# An antibody Fv against a cupin type-2 domain-containing protein

Target sequence: MHIKRFEDAEPYEAPNHRAVVGLRLQGFEPGGPENQWVGLSQFLPGGGAGPDSTPFEKVYVILEGEMTVEAHGSKTILKKYDSCTIAPGEVRTIENRSNHTCTMLVVIPYPPETKP

Starting Fv, numbered sequentially along each chain (H: heavy, L: light; target residues carry no prefix): VH: EVQLVESGGGLVQPGGSLRLSCAASGFTFSYSTMHWVRQAPGKGLEWVASIKVYSGMIYYADSVKGRFTISADTSKNTAYLQMNSLRAEDTAVYYCARDRLLEGEWVAEYWGQGTLVTVSS VL: DIQMTQSPSSLSASVGDRVTITCRASQSIDSFLAWYQQKPGKAPKLLIYSASKLRSGVPSRFSGSRSGTDFTLTISSLQPEDFATYYCQQNFSNVRTFGQGTKVEIK

The predicted pose of the binder on its target:
Amino acid sequence: MHIKRFEDAEPYEAPNHRAVVGLRLQGFEPGGPENQWVGLSQFLPGGGAGPDSTPFEKVYVILEGEMTVEAHGSKTILKKYDSCTIAPGEVRTIENRSNHTCTMLVVIPYPPETKP
Amino acid sequence: EVQLVESGGGLVQPGGSLRLSCAASGFTFSYSTMHWVRQAPGKGLEWVASIKVYSGMIYYADSVKGRFTISADTSKNTAYLQMNSLRAEDTAVYYCARDRLLEGEWVAEYWGQGTLVTVSS
Amino acid sequence: DIQMTQSPSSLSASVGDRVTITCRASQSIDSFLAWYQQKPGKAPKLLIYSASKLRSGVPSRFSGSRSGTDFTLTISSLQPEDFATYYCQQNFSNVRTFGQGTKVEIK
Repeated sequence: MHIKRFEDAEPYEAPNHRAVVGLRLQGFEPGGPENQWVGLSQFLPGGGAGPDSTPFEKVYVILEGEMTVEAHGSKTILKKYDSCTIAPGEVRTIENRSNHTCTMLVVIPYPPETKP
Repeated sequence: EVQLVESGGGLVQPGGSLRLSCAASGFTFSYSTMHWVRQAPGKGLEWVASIKVYSGMIYYADSVKGRFTISADTSKNTAYLQMNSLRAEDTAVYYCARDRLLEGEWVAEYWGQGTLVTVSS
Repeated sequence: DIQMTQSPSSLSASVGDRVTITCRASQSIDSFLAWYQQKPGKAPKLLIYSASKLRSGVPSRFSGSRSGTDFTLTISSLQPEDFATYYCQQNFSNVRTFGQGTKVEIK
């Protein structure tokens, strides 16, 4: 069992993102998960990402607030404990259109290439 | 080992067309972002175009929009740059590059040798 | 588009000198800046990614730093093989942009 305390979570940055702080909860460390990593993102009002895509399957889970997610021409609002899967190569846009901070988990597999 | 080999450069008249190819090996092409970067003689690097092979998303520099088309053929592990309505200012060495994922960041690490395109009367 | 303003455009230095090259972004790009070295007739070579992280195999005399939208490449003790042109590139946006380059010449 490998435990990471929230107070010890390291900040990380993501390209093509705005008005957000990212924290690495699990992954990219000895003893952590072997197959995926977990980030926690805190989006200010108007914060978001995209349109963009990656070759990875991603899962978003809303922990606080709400997030507008757009993919394949469909738009939906995810609220606390709602979740979605973004397929490999799926183009998505996310934006916090509320006046409250949105807290969202991101679960992502490690890249297909071997770590250095 | 990662290899990128450009071809298709040459001399062309203004208003002409040319297609560049970038043959790729040593990595999973369908997971890649591929770039074209050019360098005019005695000048700096200019990013030209990118394609995310895994999604088909495409980006162009303003200087080439509407004239150049980037594409990829996963069955041939090859990226292309179709250059139309060529101008003298398009004269450059054209490099093909591929992103590598380094600690959560996509950065162009792999580069070909370049192919020279000369646009002259 | 995000503009990258690189300075100086050229400099002359001797072997053993400390060399500093700067880039300024026209907006926040977080730490998404790479440094490249290019020698005449060759493709660019990646030196630094994420503003400050050395690519494997790059000598430790190379370092990078960030202060807000200002980025610095430093060569702590210039070697004969370091005479080249250096470029910064932002990779925050999918529309990537280079600085205009800095030519480092022997004095």

All structures and effects on binding described here come from computational prediction, not experiment.

## The light-chain loops and their heavy-chain neighbors

Round 1 introduces L:Ser31Arg + L:Phe92Val, and the variant is predicted to bind worse than the starting design. In CDR-L1, L:Ser31 hydrogen-bonds to Glu13 through both side chain and backbone. In CDR-L3, L:Phe92 makes a backbone-to-backbone hydrogen bond with Asn16. Arginine complements glutamate in charge but may be too long here, although the variant's placement is too uncertain to tell. The starting sequence remains the working design.

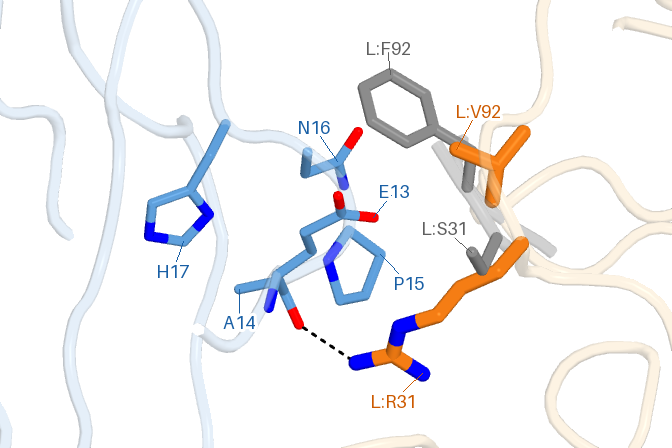
L:Ser31Arg and L:Phe92Val beside Glu13 to His17, with old side chains gray, new ones orange and target residues blue. Here and below, any dashes link polar atoms that lie close in one sampled model; the text goes by what most predictions agree on, which may be fewer bonds.

Round 2, H:Arg98Lys + L:Asp30Tyr, is predicted to impair binding severely. H:Arg98 in CDR-H3 forms a salt bridge with Glu113, while L:Asp30 lies against the like-charged Glu13. Lysine keeps the positive charge but lacks arginine's reach and forked geometry, and tyrosine trades a repulsion for bulk. No reliable structure emerges to separate these effects.

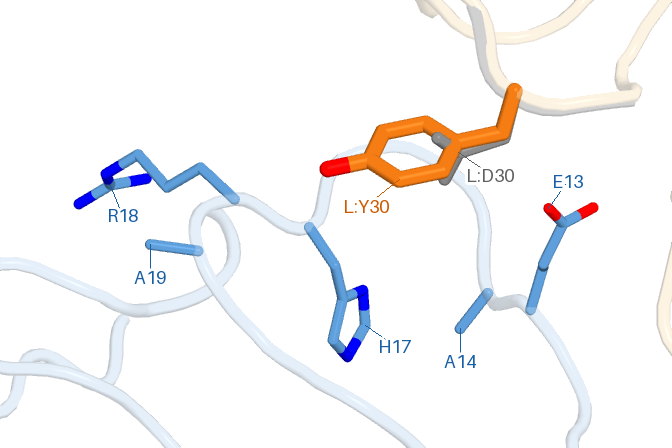
L:Asp30Tyr near Glu13, Ala14 and His17, with the variant overlaid on the earlier pose.

In round 3, H:Tyr31Ser + L:Ser31Tyr is predicted to destabilize the complex greatly. H:Tyr31 in CDR-H1 rests on Pro55 and Pro112, nonpolar surfaces that serine is probably too small to cover. The light chain undergoes the reverse exchange, putting a ring where a small hydroxyl meets Glu13. The new contacts cannot be established.

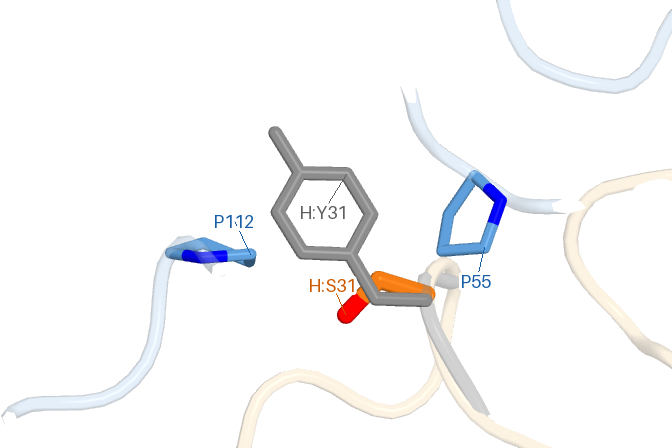
H:Tyr31Ser beside Pro55 and Pro112, with the variant overlaid on the earlier pose.

With L:Ser31Thr + L:Phe92Trp, round 4 is predicted to bind far worse. Both replacements look conservative, yet the model finds no dependable arrangement. Threonine retains a hydroxyl, but its extra methyl group could disturb the hydrogen bonds to Glu13, while tryptophan enlarges the ring beside Asn16.

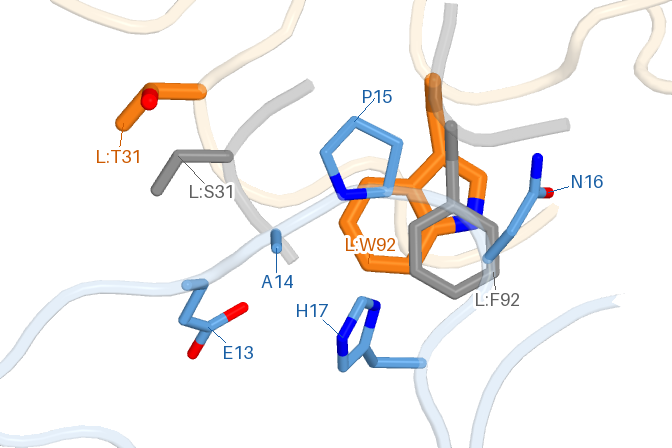
L:Ser31Thr and L:Phe92Trp beside Glu13 to His17.

Round 5 tests H:Leu102Phe + L:Phe92Trp, which is predicted to improve binding and becomes the working design. L:Trp92 preserves the backbone bond to Asn16 and now also packs against that residue. Position H:102 in CDR-H3 makes no consistent contact before or after, and H:Lys52 loses a hydrogen bond to the Ser53 backbone. The added packing may help, though neither replacement is isolated. Since tryptophan is acceptable here, suspicion for round 4 falls on threonine.

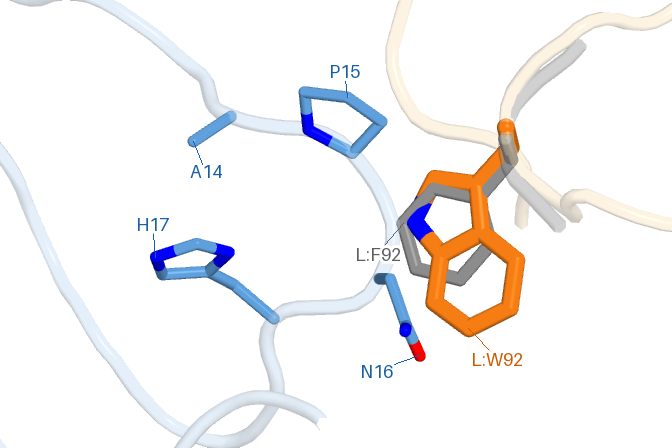
L:Phe92Trp beside Ala14, Pro15, Asn16 and His17.

## CDR-H1, CDR-H2 and the target loop around Asp52

Round 6, H:Lys52Glu + H:Met57Val, is predicted to be very harmful. In CDR-H2, H:Lys52 forms a salt bridge with Asp52, and H:Met57 lies across Asp52 and Val91. The variant cannot be placed reliably, but the chemistry suggests a cause: glutamate turns attraction into repulsion, and valine lacks methionine's reach.

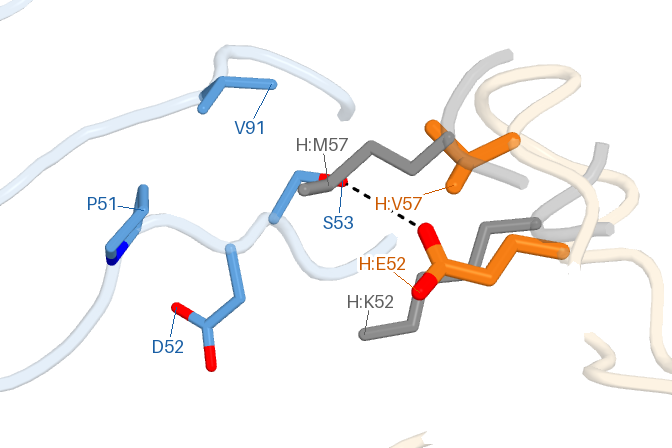
H:Lys52Glu and H:Met57Val near Pro51, Asp52, Ser53 and Val91.

Much worse binding is predicted for H:Tyr54Ser + H:Glu103Tyr in round 7. The H:Tyr54 ring covers Ser53, Thr54 and Pro55, whereas H:Glu103 only grazes Arg24 and Phe28. Serine would give up that broad surface, and tyrosine removes a negative charge near an arginine. Either could matter, as the resulting structure is uncertain.

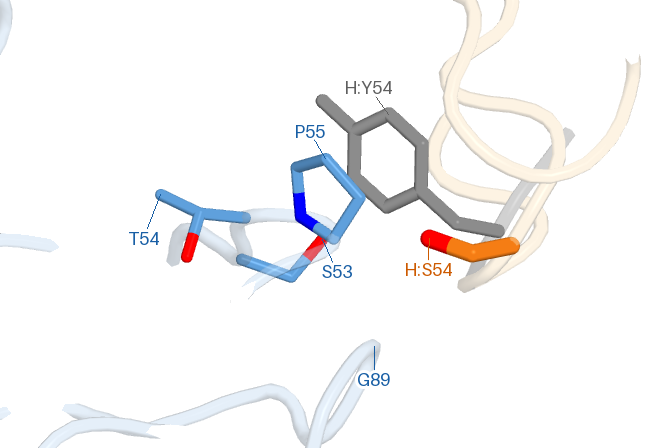
H:Tyr54Ser near Ser53, Thr54, Pro55 and Gly89.

Round 8 combines H:Tyr31Val + H:Met57Lys and is predicted to destabilize the complex strongly. Valine may be too short to span Pro55 and Pro112. Lysine might pair with Asp52, but it also brings a charge toward the nonpolar Val91 and close to H:Lys52. Without a trustworthy pose, both explanations are conjecture.

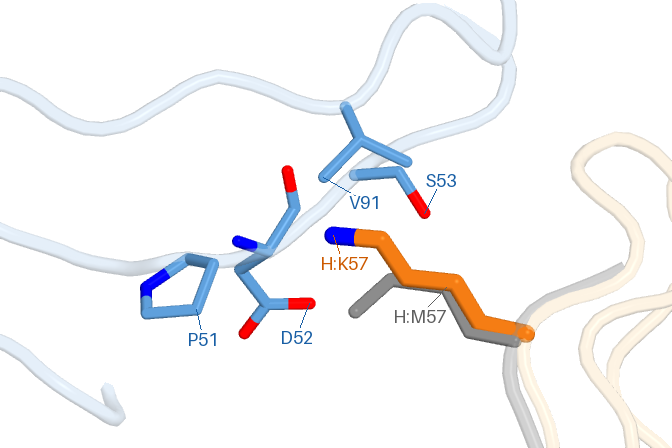
H:Met57Lys near Asp52 and Val91, with the variant overlaid on the earlier pose.

In round 9, H:Phe27Asn + H:Tyr54Trp is predicted to impair binding heavily, leaving the new contacts unresolved. Tryptophan may fit the Ser53 to Pro55 surface less well than tyrosine. H:Phe27 has no lasting target contact, but this residue commonly supports the fold of CDR-H1, so a polar replacement could act indirectly.

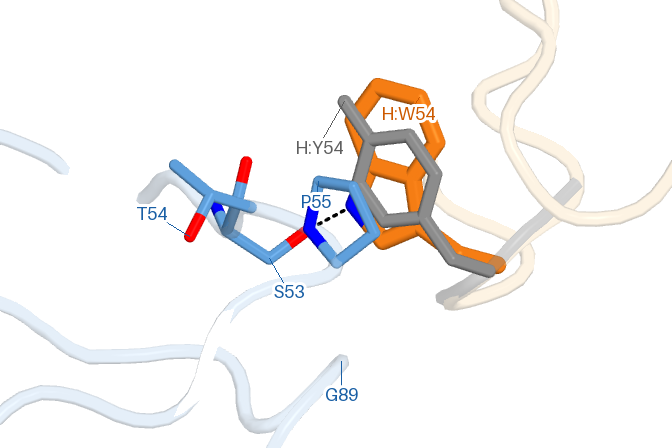
H:Tyr54Trp near Ser53, Thr54, Pro55 and Gly89.

## The light chain around Pro15 and Asn16

The round 10 variant, H:Gly26Phe + L:Trp92Leu, is predicted to bind far worse. Leucine offers Asn16 less surface than tryptophan. H:Gly26 makes no regular contact, but glycine permits backbone angles that phenylalanine resists, so CDR-H1 may be strained. The structure is too doubtful to decide.

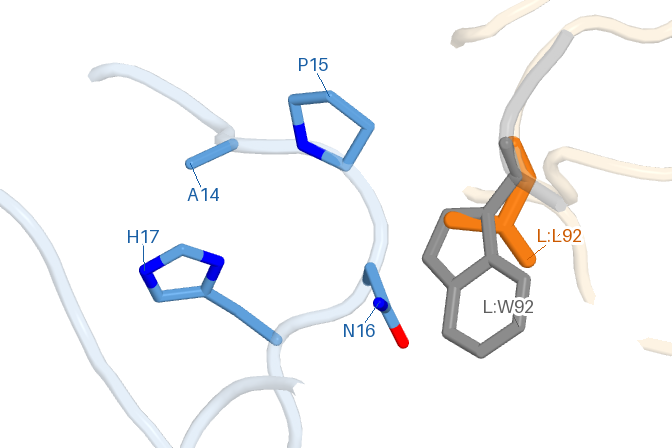
L:Trp92Leu beside Ala14, Pro15, Asn16 and His17.

Round 11, L:Asp30Met + L:Phe32Val, is predicted to be harmless but no real gain, and is not kept. Methionine still packs against Glu13, without the charge repulsion. L:Phe32 spans Glu13, Ala14 and Pro15, whereas valine reaches only Pro15. L:Ser31 loses its side-chain bond to Glu13, L:Trp92 moves its packing from Asn16 to Pro15, and the H:Glu103 backbone gains a hydrogen bond to Arg24. Gains and losses plausibly cancel.

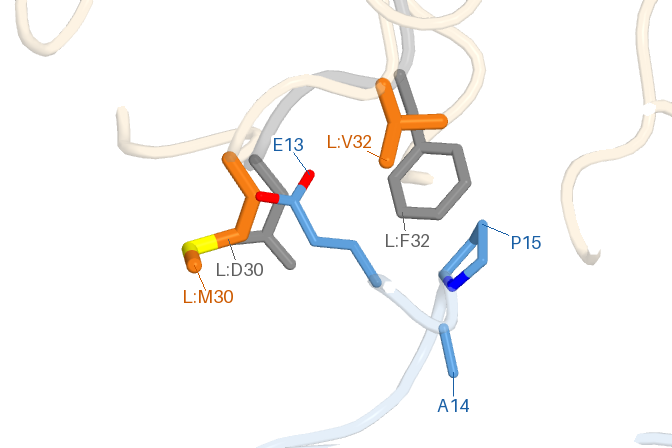
L:Asp30Met and L:Phe32Val beside Glu13, Ala14 and Pro15.

For round 12, H:Tyr54Leu + L:Trp92Thr, the prediction is worse binding. Leucine keeps Pro55 but exchanges Ser53 and Thr54 for Pro88 and Gly89. Threonine only brushes Pro15 and Asn16, losing the backbone bond, and L:Asn94 loses its hydrogen bond to Asp52. H:Lys52 regains its bond to Ser53, apparently too little to compensate. Even a backbone bond can depend on the side chains that position it.

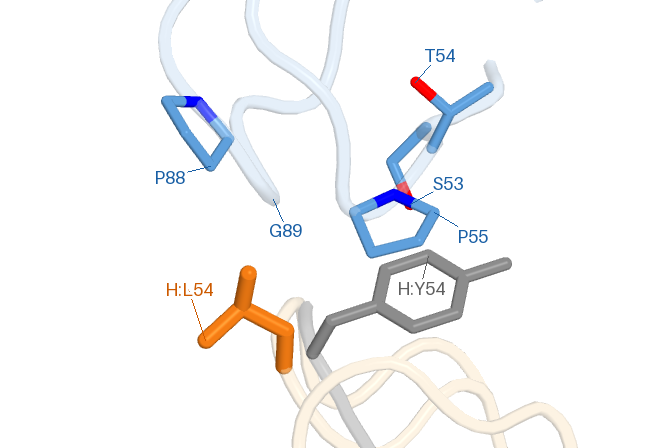
H:Tyr54Leu among Ser53, Thr54, Pro55, Pro88 and Gly89.

Round 13 introduces L:Ser31Tyr + L:Trp92Tyr and is predicted to be very harmful, with no credible pose. Tyrosine keeps a ring beside Asn16 but replaces the compact hydrogen-bonding partner of Glu13. L:Ser31Tyr also appears in round 3, which points toward it without establishing the cause.

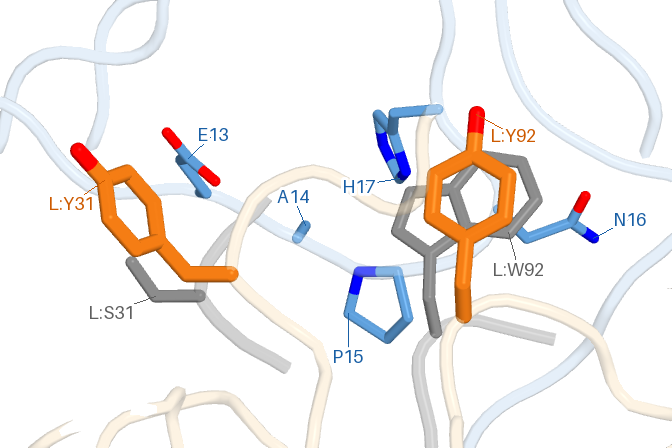
L:Ser31Tyr and L:Trp92Tyr beside Glu13 to His17.

## CDR-H3 and the surrounding loops

In round 14, H:Val107Leu + L:Asn91Asp is predicted to stabilize the complex, and both replacements enter the working design. H:Val107 has no persistent contact, but the longer leucine reaches Glu113. Neighboring H:Trp106 leaves Pro55 and gains Phe28 and Pro111. Position L:91 only skims Pro15 with either residue. Better seating of CDR-H3 is a reasonable inference, though either replacement could produce it.

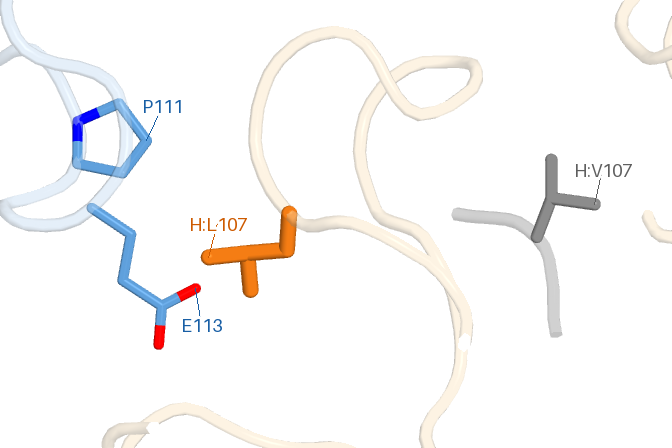
H:Val107Leu near Pro111 and Glu113, with the old binder overlaid on the new pose.

Round 15, L:Asp30Lys + L:Ser31Gln, is predicted to impair binding. Lysine would seem to suit Glu13, yet both new residues hardly reach it. The hydrogen bonds of L:Ser31 disappear, as does the salt bridge from framework residue L:Arg66 to Glu13. The binder shifts: L:Trp92 picks up Pro15, and H:Trp106 returns from Phe28 and Pro111 to Pro55. A favorable charge seems of little use if the local geometry is lost.

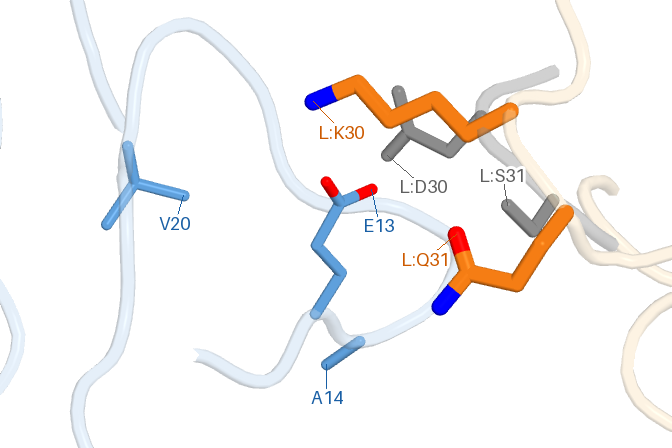
L:Asp30Lys and L:Ser31Gln near Glu13, Ala14 and Val20.

Round 16 moves a tryptophan within CDR-H3, H:Leu101Trp + H:Trp106Leu, and the variant is predicted to bind worse. H:Trp106 nestles among Phe28, Trp37, Phe56, Ile108 and Pro111, with its backbone bonded to Thr114; leucine holds none of these contacts. H:Trp101 keeps Phe56 and adds Pro111. As the binder shifts, H:Lys52 recovers its Ser53 bond and H:Tyr31 loses Pro112. Emptying the hydrophobic pocket probably outweighs the gains.

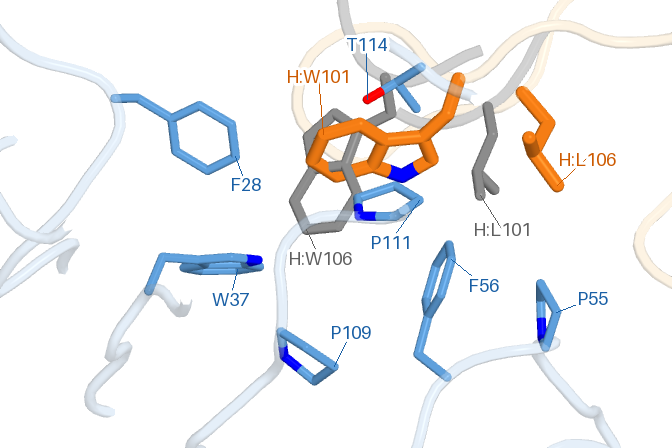
H:Leu101Trp and H:Trp106Leu among Phe28, Trp37, Pro55, Phe56, Pro109, Pro111 and Thr114.

Round 17, H:Tyr31Met + L:Phe32Leu, is predicted to be helpful and is carried forward. Flexible methionine retains Pro55 and Pro112 and adds Phe56. Leucine preserves the packing on Glu13, Ala14 and Pro15, more than valine manages in round 11. Elsewhere, H:Glu105 gains a salt bridge to Arg24, although the like-charged L:Lys53 also approaches that arginine. L:Arg66 loses its salt bridge, and L:Trp92 its packing on Asn16. The wider nonpolar contact and new charge pair may account for the gain.

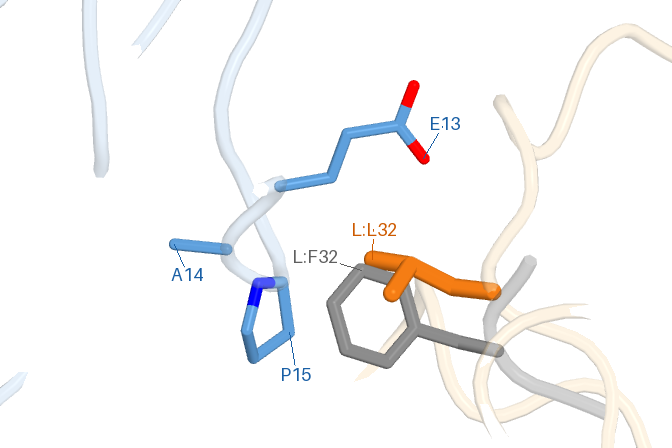
L:Phe32Leu beside Glu13, Ala14 and Pro15.

## The whole interface

The best design comes from round 17 and carries H:Tyr31Met + H:Leu102Phe + H:Val107Leu + L:Phe32Leu + L:Asn91Asp + L:Phe92Trp. It is predicted to bind far better than the starting design, with a confidently modelled interface.

Its sequence: VH: EVQLVESGGGLVQPGGSLRLSCAASGFTFSMSTMHWVRQAPGKGLEWVASIKVYSGMIYYADSVKGRFTISADTSKNTAYLQMNSLRAEDTAVYYCARDRLFEGEWLAEYWGQGTLVTVSS VL: DIQMTQSPSSLSASVGDRVTITCRASQSIDSLLAWYQQKPGKAPKLLIYSASKLRSGVPSRFSGSRSGTDFTLTISSLQPEDFATYYCQQDWSNVRTFGQGTKVEIK

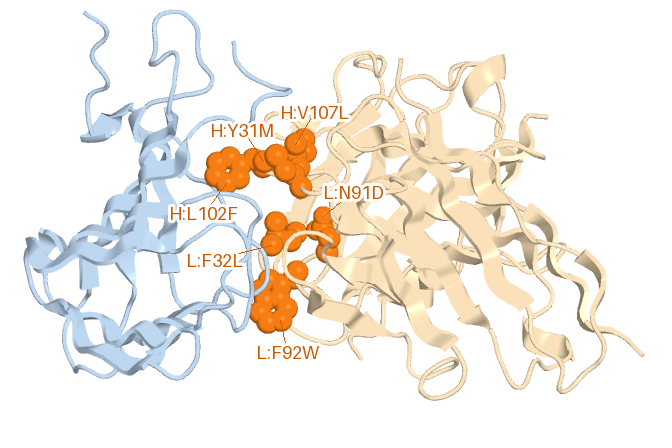
The whole complex, with the target pale blue, the binder pale orange and side chains that differ from the start shown as orange spheres.

The predictions favor large hydrophobic side chains against the target's aromatic and proline-rich surface. H:Trp106 is central, contacting Phe28, Trp37, Phe56 and Pro109 to Pro111. Around it, H:Leu101 and H:Met31 cover Pro55 and Phe56, H:Phe102 now meets Trp37, and H:Leu107 rests against Glu113. In CDR-H2, the favored residues are tyrosine at H:54, over Ser53 to Pro55, and methionine at H:57, reaching Val91.

Complementary charges surround this patch: H:Lys52 pairs with Asp52, H:Arg98 with Glu113, and H:Glu103 and H:Glu105 with Arg24. H:Ser55 and L:Asn94 add hydrogen bonds to Ser53 and Asp52, respectively.

On the light chain, the predictions favor a small serine at L:31 to hydrogen-bond with Glu13, a nonpolar residue such as leucine at L:32 over Pro15, and tryptophan at L:92, which bonds to the backbones of Asn16 and His17. Position L:30 appears more tolerant.

Every round pairs its replacements, so individual roles remain inferences. With that limit, the predictions argue against enlarging L:Ser31, shortening H:31, replacing H:Tyr54, putting nonaromatic residues at H:106 or L:92, altering the salt bridges of H:Lys52 and H:Arg98, or disturbing H:Gly26 and H:Phe27, which may shape their loop without touching the target.